How does a protein grip a surface that offers small alanines and glycines in one place, leucines in another, and charges of both signs close by? That is the problem posed by this site on Darcynin 1, from Rhodobacterales, where a helical stretch lies beside strands. Our binder is a nanobody of 122 residues. Every structure and outcome here is computed, and none has been checked by experiment.

Target sequence: MTQTPARPPQTTGPAPVPLTVFLLLRARPSWLALDRSAREALAGPALAEAFGARGIRLRHFDAEAFHGRVSDIAMAEVDGPLAWHCAMERLRDSPLLARDHFEVVDILPAIEDGFRLYEAAAATLPQT

Starting nanobody: QVQLVESGGGMVQPGGSLRLSCAASGFTFGDGAMSWVRRAPGKGPEWVSTISDDSKYTYYADSVKGRFTISRDNAKNTLYLQMNSLKPEDTALYYCARFGKDEETGYWKDYWGQGTQVTVSS

Numbering runs sequentially along each chain and follows no antibody scheme. Each round makes one or two swaps in the baseline, the best design so far.

We begin with binder Thr50 in CDR2, which rests on target Ala41 and Pro45, and binder Phe99 in CDR3, which lies against target Gly44 and Ala48. Is swapping threonine 50 to tyrosine and phenylalanine 99 to serine predicted to strengthen or weaken binding?

Prediction: It weakens binding greatly, so the baseline stays. The variant cannot be placed reliably on the target. Tyrosine may crowd the helix while serine gives up nonpolar surface, but we cannot separate the two effects.

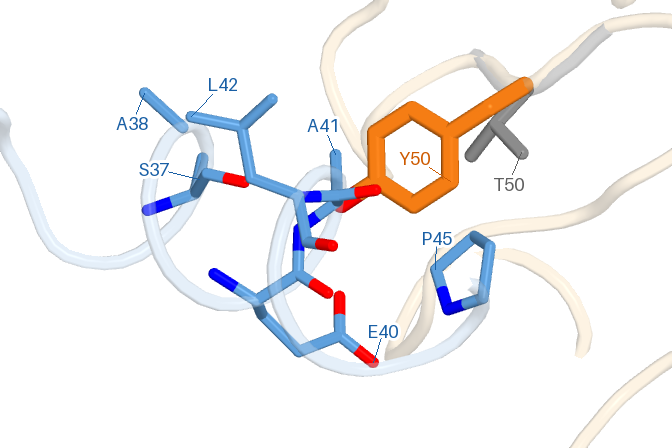
Threonine 50 to tyrosine, overlaid on the baseline pose near target Ala41 and Pro45, with the old side chain gray, the new one orange and target residues blue. Here and below, any dashes link polar atoms that lie close in one sampled model; a bond that most other predictions lack is treated as absent in the text.

Binder Lys101, in CDR3, makes no lasting contact with the target. Your verdict on lysine 101 to tyrosine?

Prediction: Neutral, and we keep the baseline. Tyrosine finds no steady partner either, which probably explains the tolerance. Elsewhere, binder Ala33 loses its backbone hydrogen bond to target Glu40, and binder Asp53 comes close to that similarly charged glutamate.

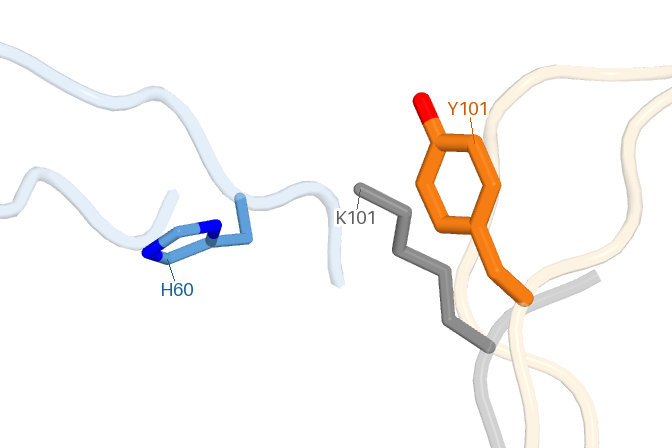
Lysine 101 to tyrosine, with target His60.

Binder Gly32 in CDR1 only grazes target Glu40, while binder Tyr59 in CDR2 sits against target Ala41 and Leu42. What's the verdict on glycine 32 to serine together with tyrosine 59 to valine?

Prediction: Unfavourable, with weaker binding expected, and neither swap is kept. No dependable pose emerges. Valine may be too short to cover the patch under the ring, though the serine could also be responsible.

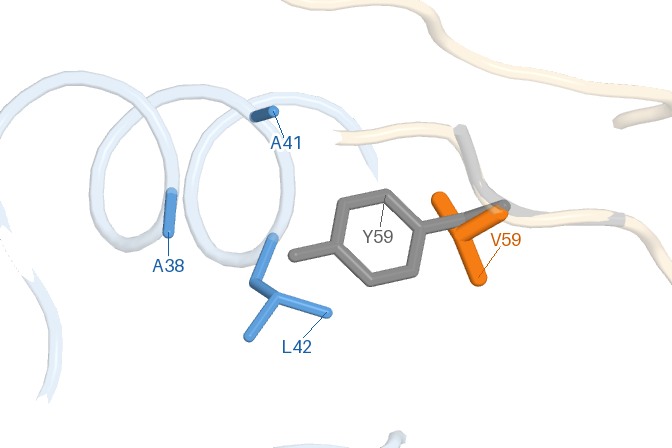
Tyrosine 59 to valine, overlaid on the baseline pose beside target Ala38, Ala41 and Leu42.

Now take binder Gly32 alone, at the fringe of the target's negatively charged Glu40. Does glycine 32 to arginine make this a better binder?

Prediction: No, a worse one, so glycine stays. Arginine forms no steady contact with the target, and the nanobody adopts a different pose. Both variants with a side chain here fare worse, so perhaps the loop needs glycine's small size or backbone freedom.

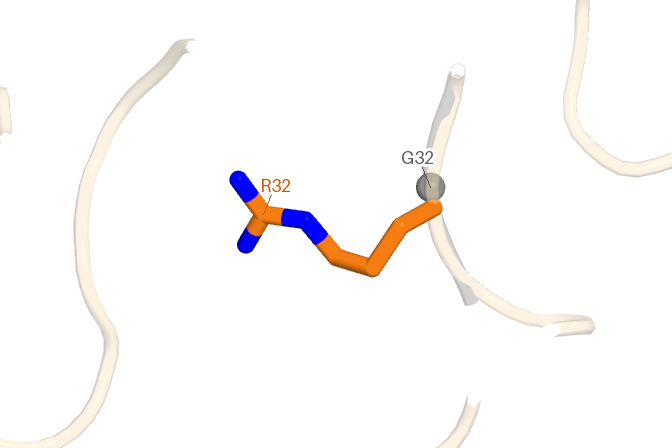
Glycine 32 to arginine, with the old binder laid onto the new pose and no target residue near enough to draw.

Return to binder Phe99, whose ring covers target Gly44 and Ala48. True or false: phenylalanine 99 to tryptophan would boost predicted affinity.

Prediction: True, computed affinity goes up, and Trp99 enters the baseline. It keeps both contacts and also reaches target Leu47 and Leu58. Small helix residues leave room for a broad ring, and the larger indole plausibly buries more nonpolar surface by spanning helix and strand. The gain comes even though binder Asp53 now sits near the like charge of target Glu40.

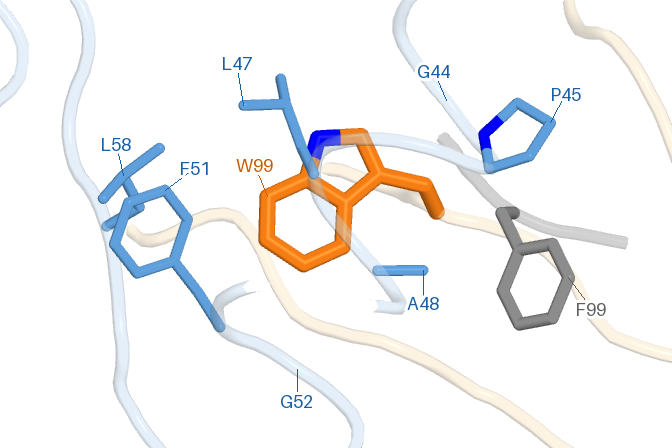
Phenylalanine 99 to tryptophan, among target Gly44, Leu47, Ala48 and Leu58.

Binder Asp31, in CDR1, just brushes target Glu40, another acid. Does aspartate 31 to histidine bring stronger predicted binding than the baseline's?

Prediction: No, modelled binding weakens, and aspartate remains. Histidine makes the same glancing contact, while binder Asp110 gains a hydrogen bond to the backbone of target Ala53. These contacts do not explain the loss.

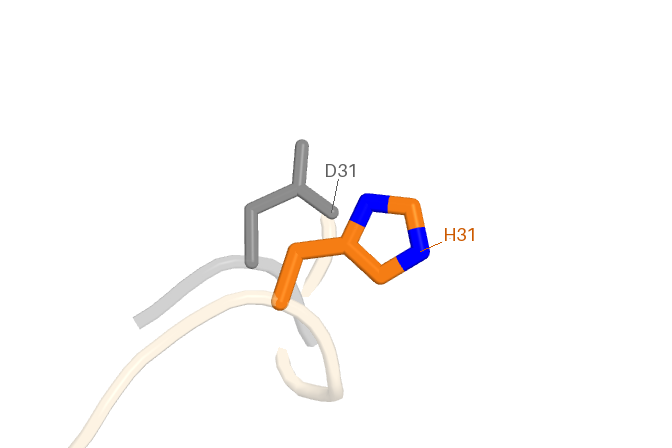
Aspartate 31 to histidine, with no target residue close enough to show.

In the baseline, binder Asp54 of CDR2 hydrogen bonds to target Ser37. Is aspartate 54 to phenylalanine predicted to strengthen or weaken binding?

Prediction: It weakens binding sharply and is dropped. The variant has no trustworthy pose. A phenyl ring cannot replace a carboxylate as the serine's hydrogen bond partner, and its bulk probably suits this polar corner poorly.

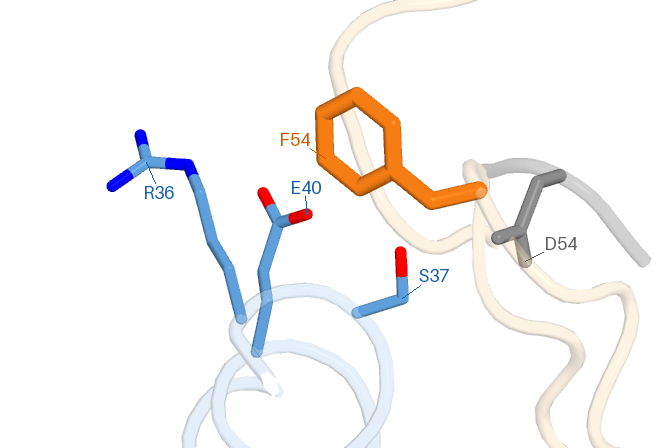
Aspartate 54 to phenylalanine, overlaid on the baseline pose near target Arg36, Ser37 and Glu40.

Consider binder Thr50 by itself, tucked against target Ala41 and Pro45. Verdict on threonine 50 to tryptophan?

Prediction: Strongly detrimental, and threonine stays. How this variant would sit is uncertain. The helix may approach too closely here to admit an indole, which also lacks threonine's hydroxyl.

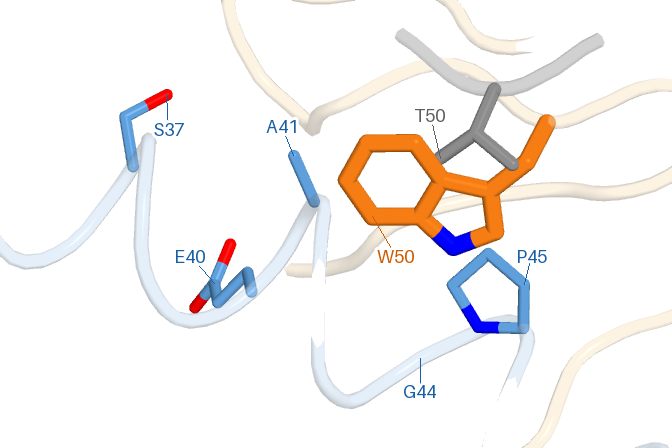
Threonine 50 to tryptophan, with target Glu40, Ala41, Gly44 and Pro45.

Binder Tyr57, in CDR2, hydrogen bonds to target Asp35 and lies across target Asp35, Ser37 and Ala38. What's the verdict on tyrosine 57 to isoleucine?

Prediction: Unfavourable, with weaker computed binding, so we keep tyrosine. Isoleucine touches only target Ala38. Binder Asp54 also loses its hydrogen bond to target Ser37, and binder Tyr59 its contact with target Leu42. The ring and hydroxyl seem to help seat the whole loop.

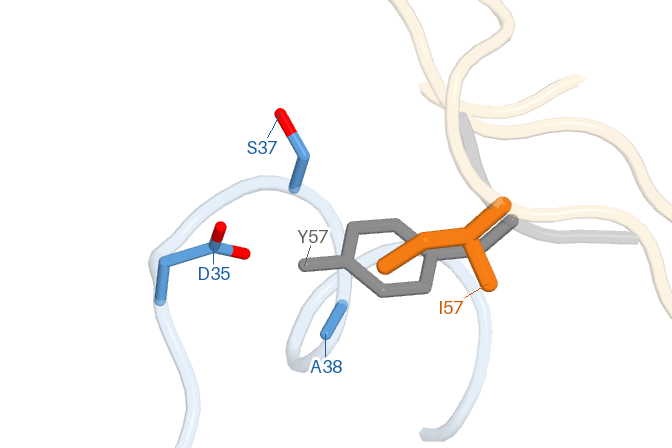
Tyrosine 57 to isoleucine, beside target Asp35, Ser37 and Ala38.

Suppose binder Thr50, on target Ala41 and Pro45, trades its hydroxyl for a methyl group. Does threonine 50 to valine make this a better binder?

Prediction: No, a far worse one, and the baseline stands. Valine touches the same two residues, but binder Tyr59 loses target Ala41 and Leu42, while the binder's framework Trp47 picks up target Ala48 and Glu49. Size alone cannot be the rule here. The hydroxyl may help hold the local geometry, although it shows no hydrogen bond to the target.

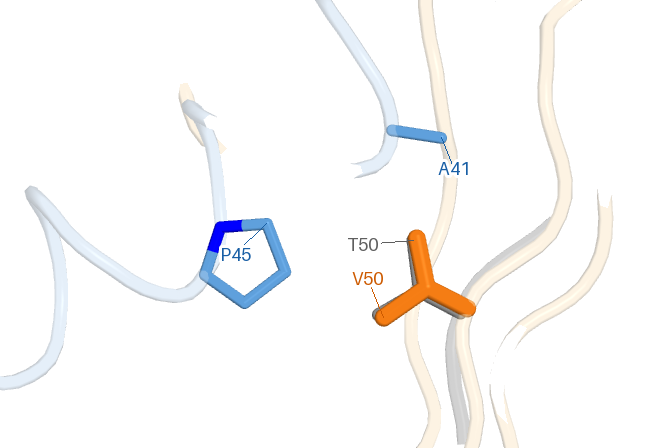
Threonine 50 to valine, against target Ala41 and Pro45.

Binder Trp108, in CDR3, shares a hydrogen bond with target Leu58, backbone to backbone. True or false: tryptophan 108 to aspartate would raise predicted affinity.

Prediction: False; computed affinity falls steeply, and tryptophan is retained. No convincing pose is found. Aspartate has the same backbone groups, so we can infer that the large side chain may hold the loop where that bond can form, or that a charge is unwelcome here.

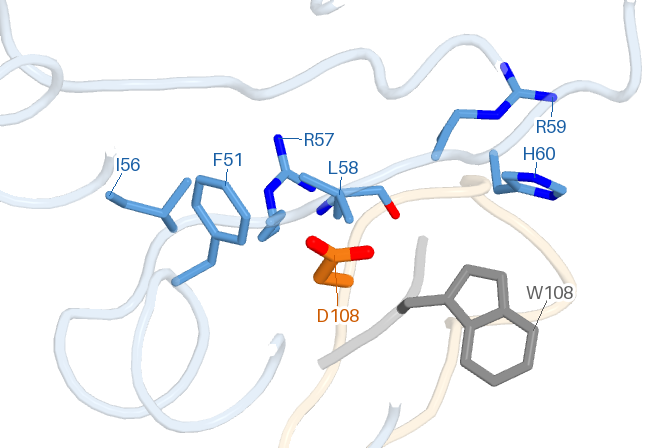
Tryptophan 108 to aspartate, overlaid on the baseline pose near target Arg57, Leu58 and Arg59.

Picture a flexible, unbranched side chain where binder Thr50 meets target Ala41 and Pro45. Does threonine 50 to methionine give stronger predicted binding than the baseline?

Prediction: No, modelled binding is much weaker, and the swap is discarded. The variant's placement is unresolved. With tyrosine, tryptophan and valine also in mind, the likeliest reading is that this position needs compactness and a hydroxyl together.

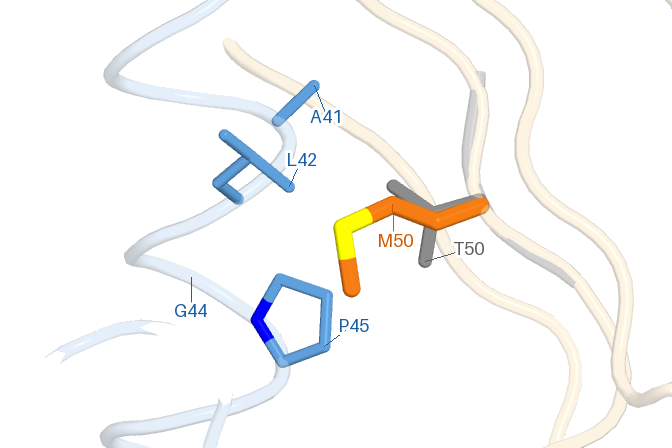
Threonine 50 to methionine, overlaid on the baseline pose by target Ala41, Leu42, Gly44 and Pro45.

Binder Tyr59 covers target Ala41 and Leu42, and binder Tyr107 in CDR3 lies on the target's strands at Arg57, Leu58, Arg59, Met75 and Glu77. Is tyrosine 59 to phenylalanine with tyrosine 107 to tryptophan predicted to strengthen or weaken binding?

Prediction: It strengthens binding, and both swaps join the baseline. Each new ring keeps its predecessor's partners. Phenylalanine may better suit its nonpolar patch, and tryptophan may cover the long arginine and methionine side chains more fully, but neither can be credited alone.

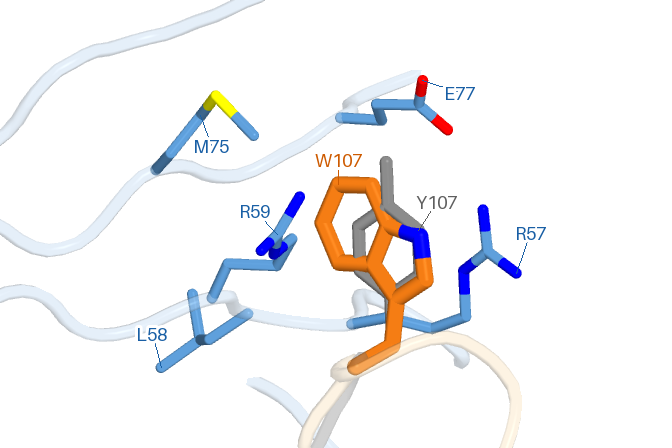
Tyrosine 107 to tryptophan, with target Arg57, Leu58, Arg59, Met75 and Glu77.

Binder Trp107 now occupies that strand patch, and its neighbour Gly106 skims target Leu58 and Arg59. Verdict on glycine 106 to aspartate plus tryptophan 107 to serine?

Prediction: Severely detrimental, so neither is carried forward. The complex has no reliable arrangement. Losing the broad ring is a plausible cause, though aspartate may contribute, and an acid near the target's arginines does not rescue the pair.

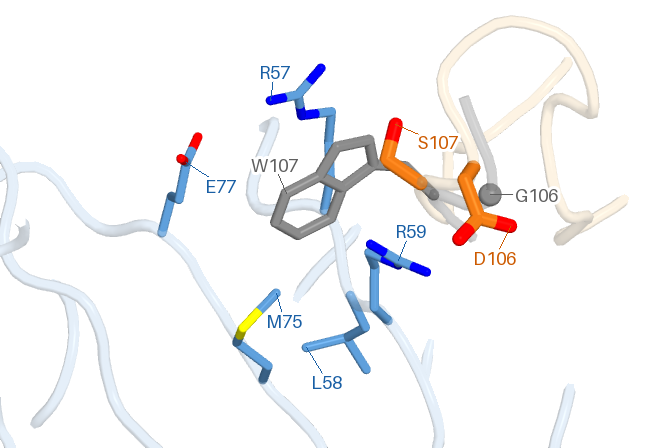
Glycine 106 to aspartate and tryptophan 107 to serine, overlaid on the baseline pose near target Arg57, Leu58 and Arg59.

Keep Trp107 in the binder and look at Gly106, with its faint contact to target Leu58 and Arg59. What's the verdict on glycine 106 to lysine?

Prediction: Neutral. Computed binding is about the same, and glycine stays. Lysine settles against target Arg59, where added contact may be offset by repulsion between positive charges.

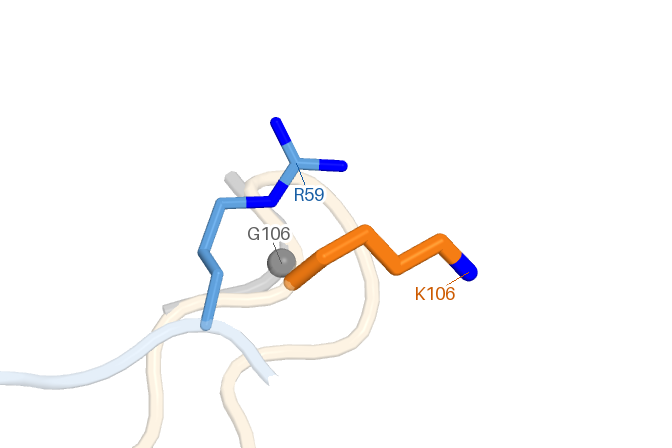
Glycine 106 to lysine, beside target Arg59.

Binder Asp110, in CDR3, rests against target Ala48 and Gly52. Does aspartate 110 to leucine make this a better binder?

Prediction: Yes, it does, and leucine is kept. It retains both contacts and adds target Ala53, while the backbone of binder Gly106 gains a hydrogen bond to target Arg59. Alanine and glycine offer a carboxylate no countercharge, so a nonpolar side chain is probably cheaper to bury there.

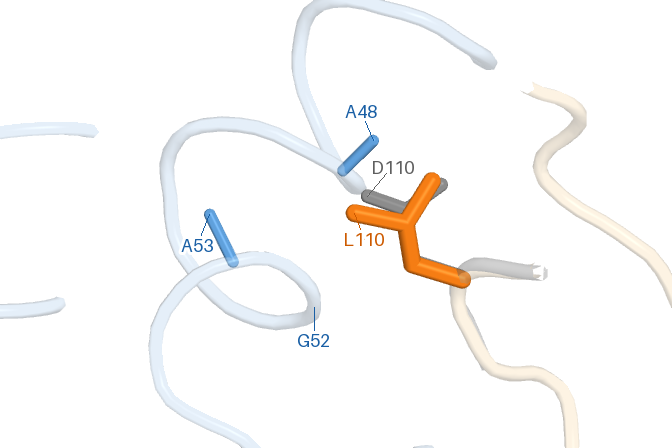
Aspartate 110 to leucine, with target Ala48, Gly52 and Ala53.

The best design overall therefore carries tyrosine 59 to phenylalanine, phenylalanine 99 to tryptophan, tyrosine 107 to tryptophan and aspartate 110 to leucine. It is predicted to bind far better than the starting nanobody, and its interface is modelled with confidence.

Final nanobody: QVQLVESGGGMVQPGGSLRLSCAASGFTFGDGAMSWVRRAPGKGPEWVSTISDDSKYTFYADSVKGRFTISRDNAKNTLYLQMNSLKPEDTALYYCARWGKDEETGWWKLYWGQGTQVTVSS

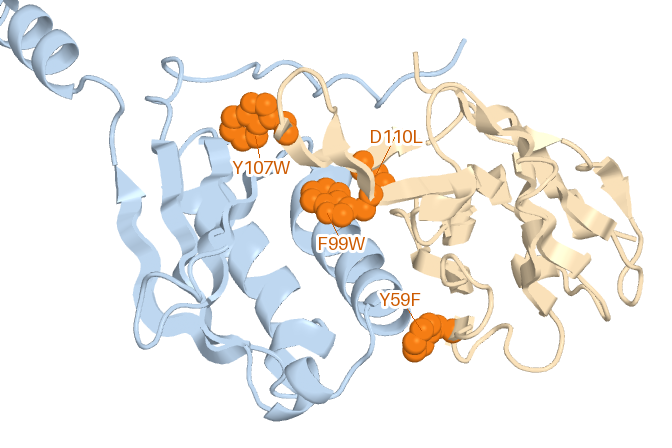
The whole final complex, with the target pale blue, the binder pale orange and side chains that differ from the start as orange spheres.

So what does this target want? The predictions favour generous nonpolar side chains over the small residues of its helix: binder Trp99 reaching from target Gly44 and Ala48 to Leu47 and Leu58, and binder Leu110 over target Ala48, Gly52 and Ala53. They also favour aromatic rings at binder positions 59 and 107, with phenylalanine and tryptophan supported as a pair, and tryptophan at binder position 108, where the backbone bonds to the target's strand.

At the polar end of the site, they favour hydrogen bonding partners. Binder Asp53 and Asp54 engage target Ser37, while target Asp35 takes a hydrogen bond from binder Tyr57 and forms a salt bridge with binder Lys56.

Within the binder, the predictions argue against replacing Thr50, even with similarly sized valine, against trading interface rings for smaller side chains, and against nonpolar replacements for Asp54 or Tyr57. They also favour leaving Asp31 and Gly32 alone, however little those residues touch the target.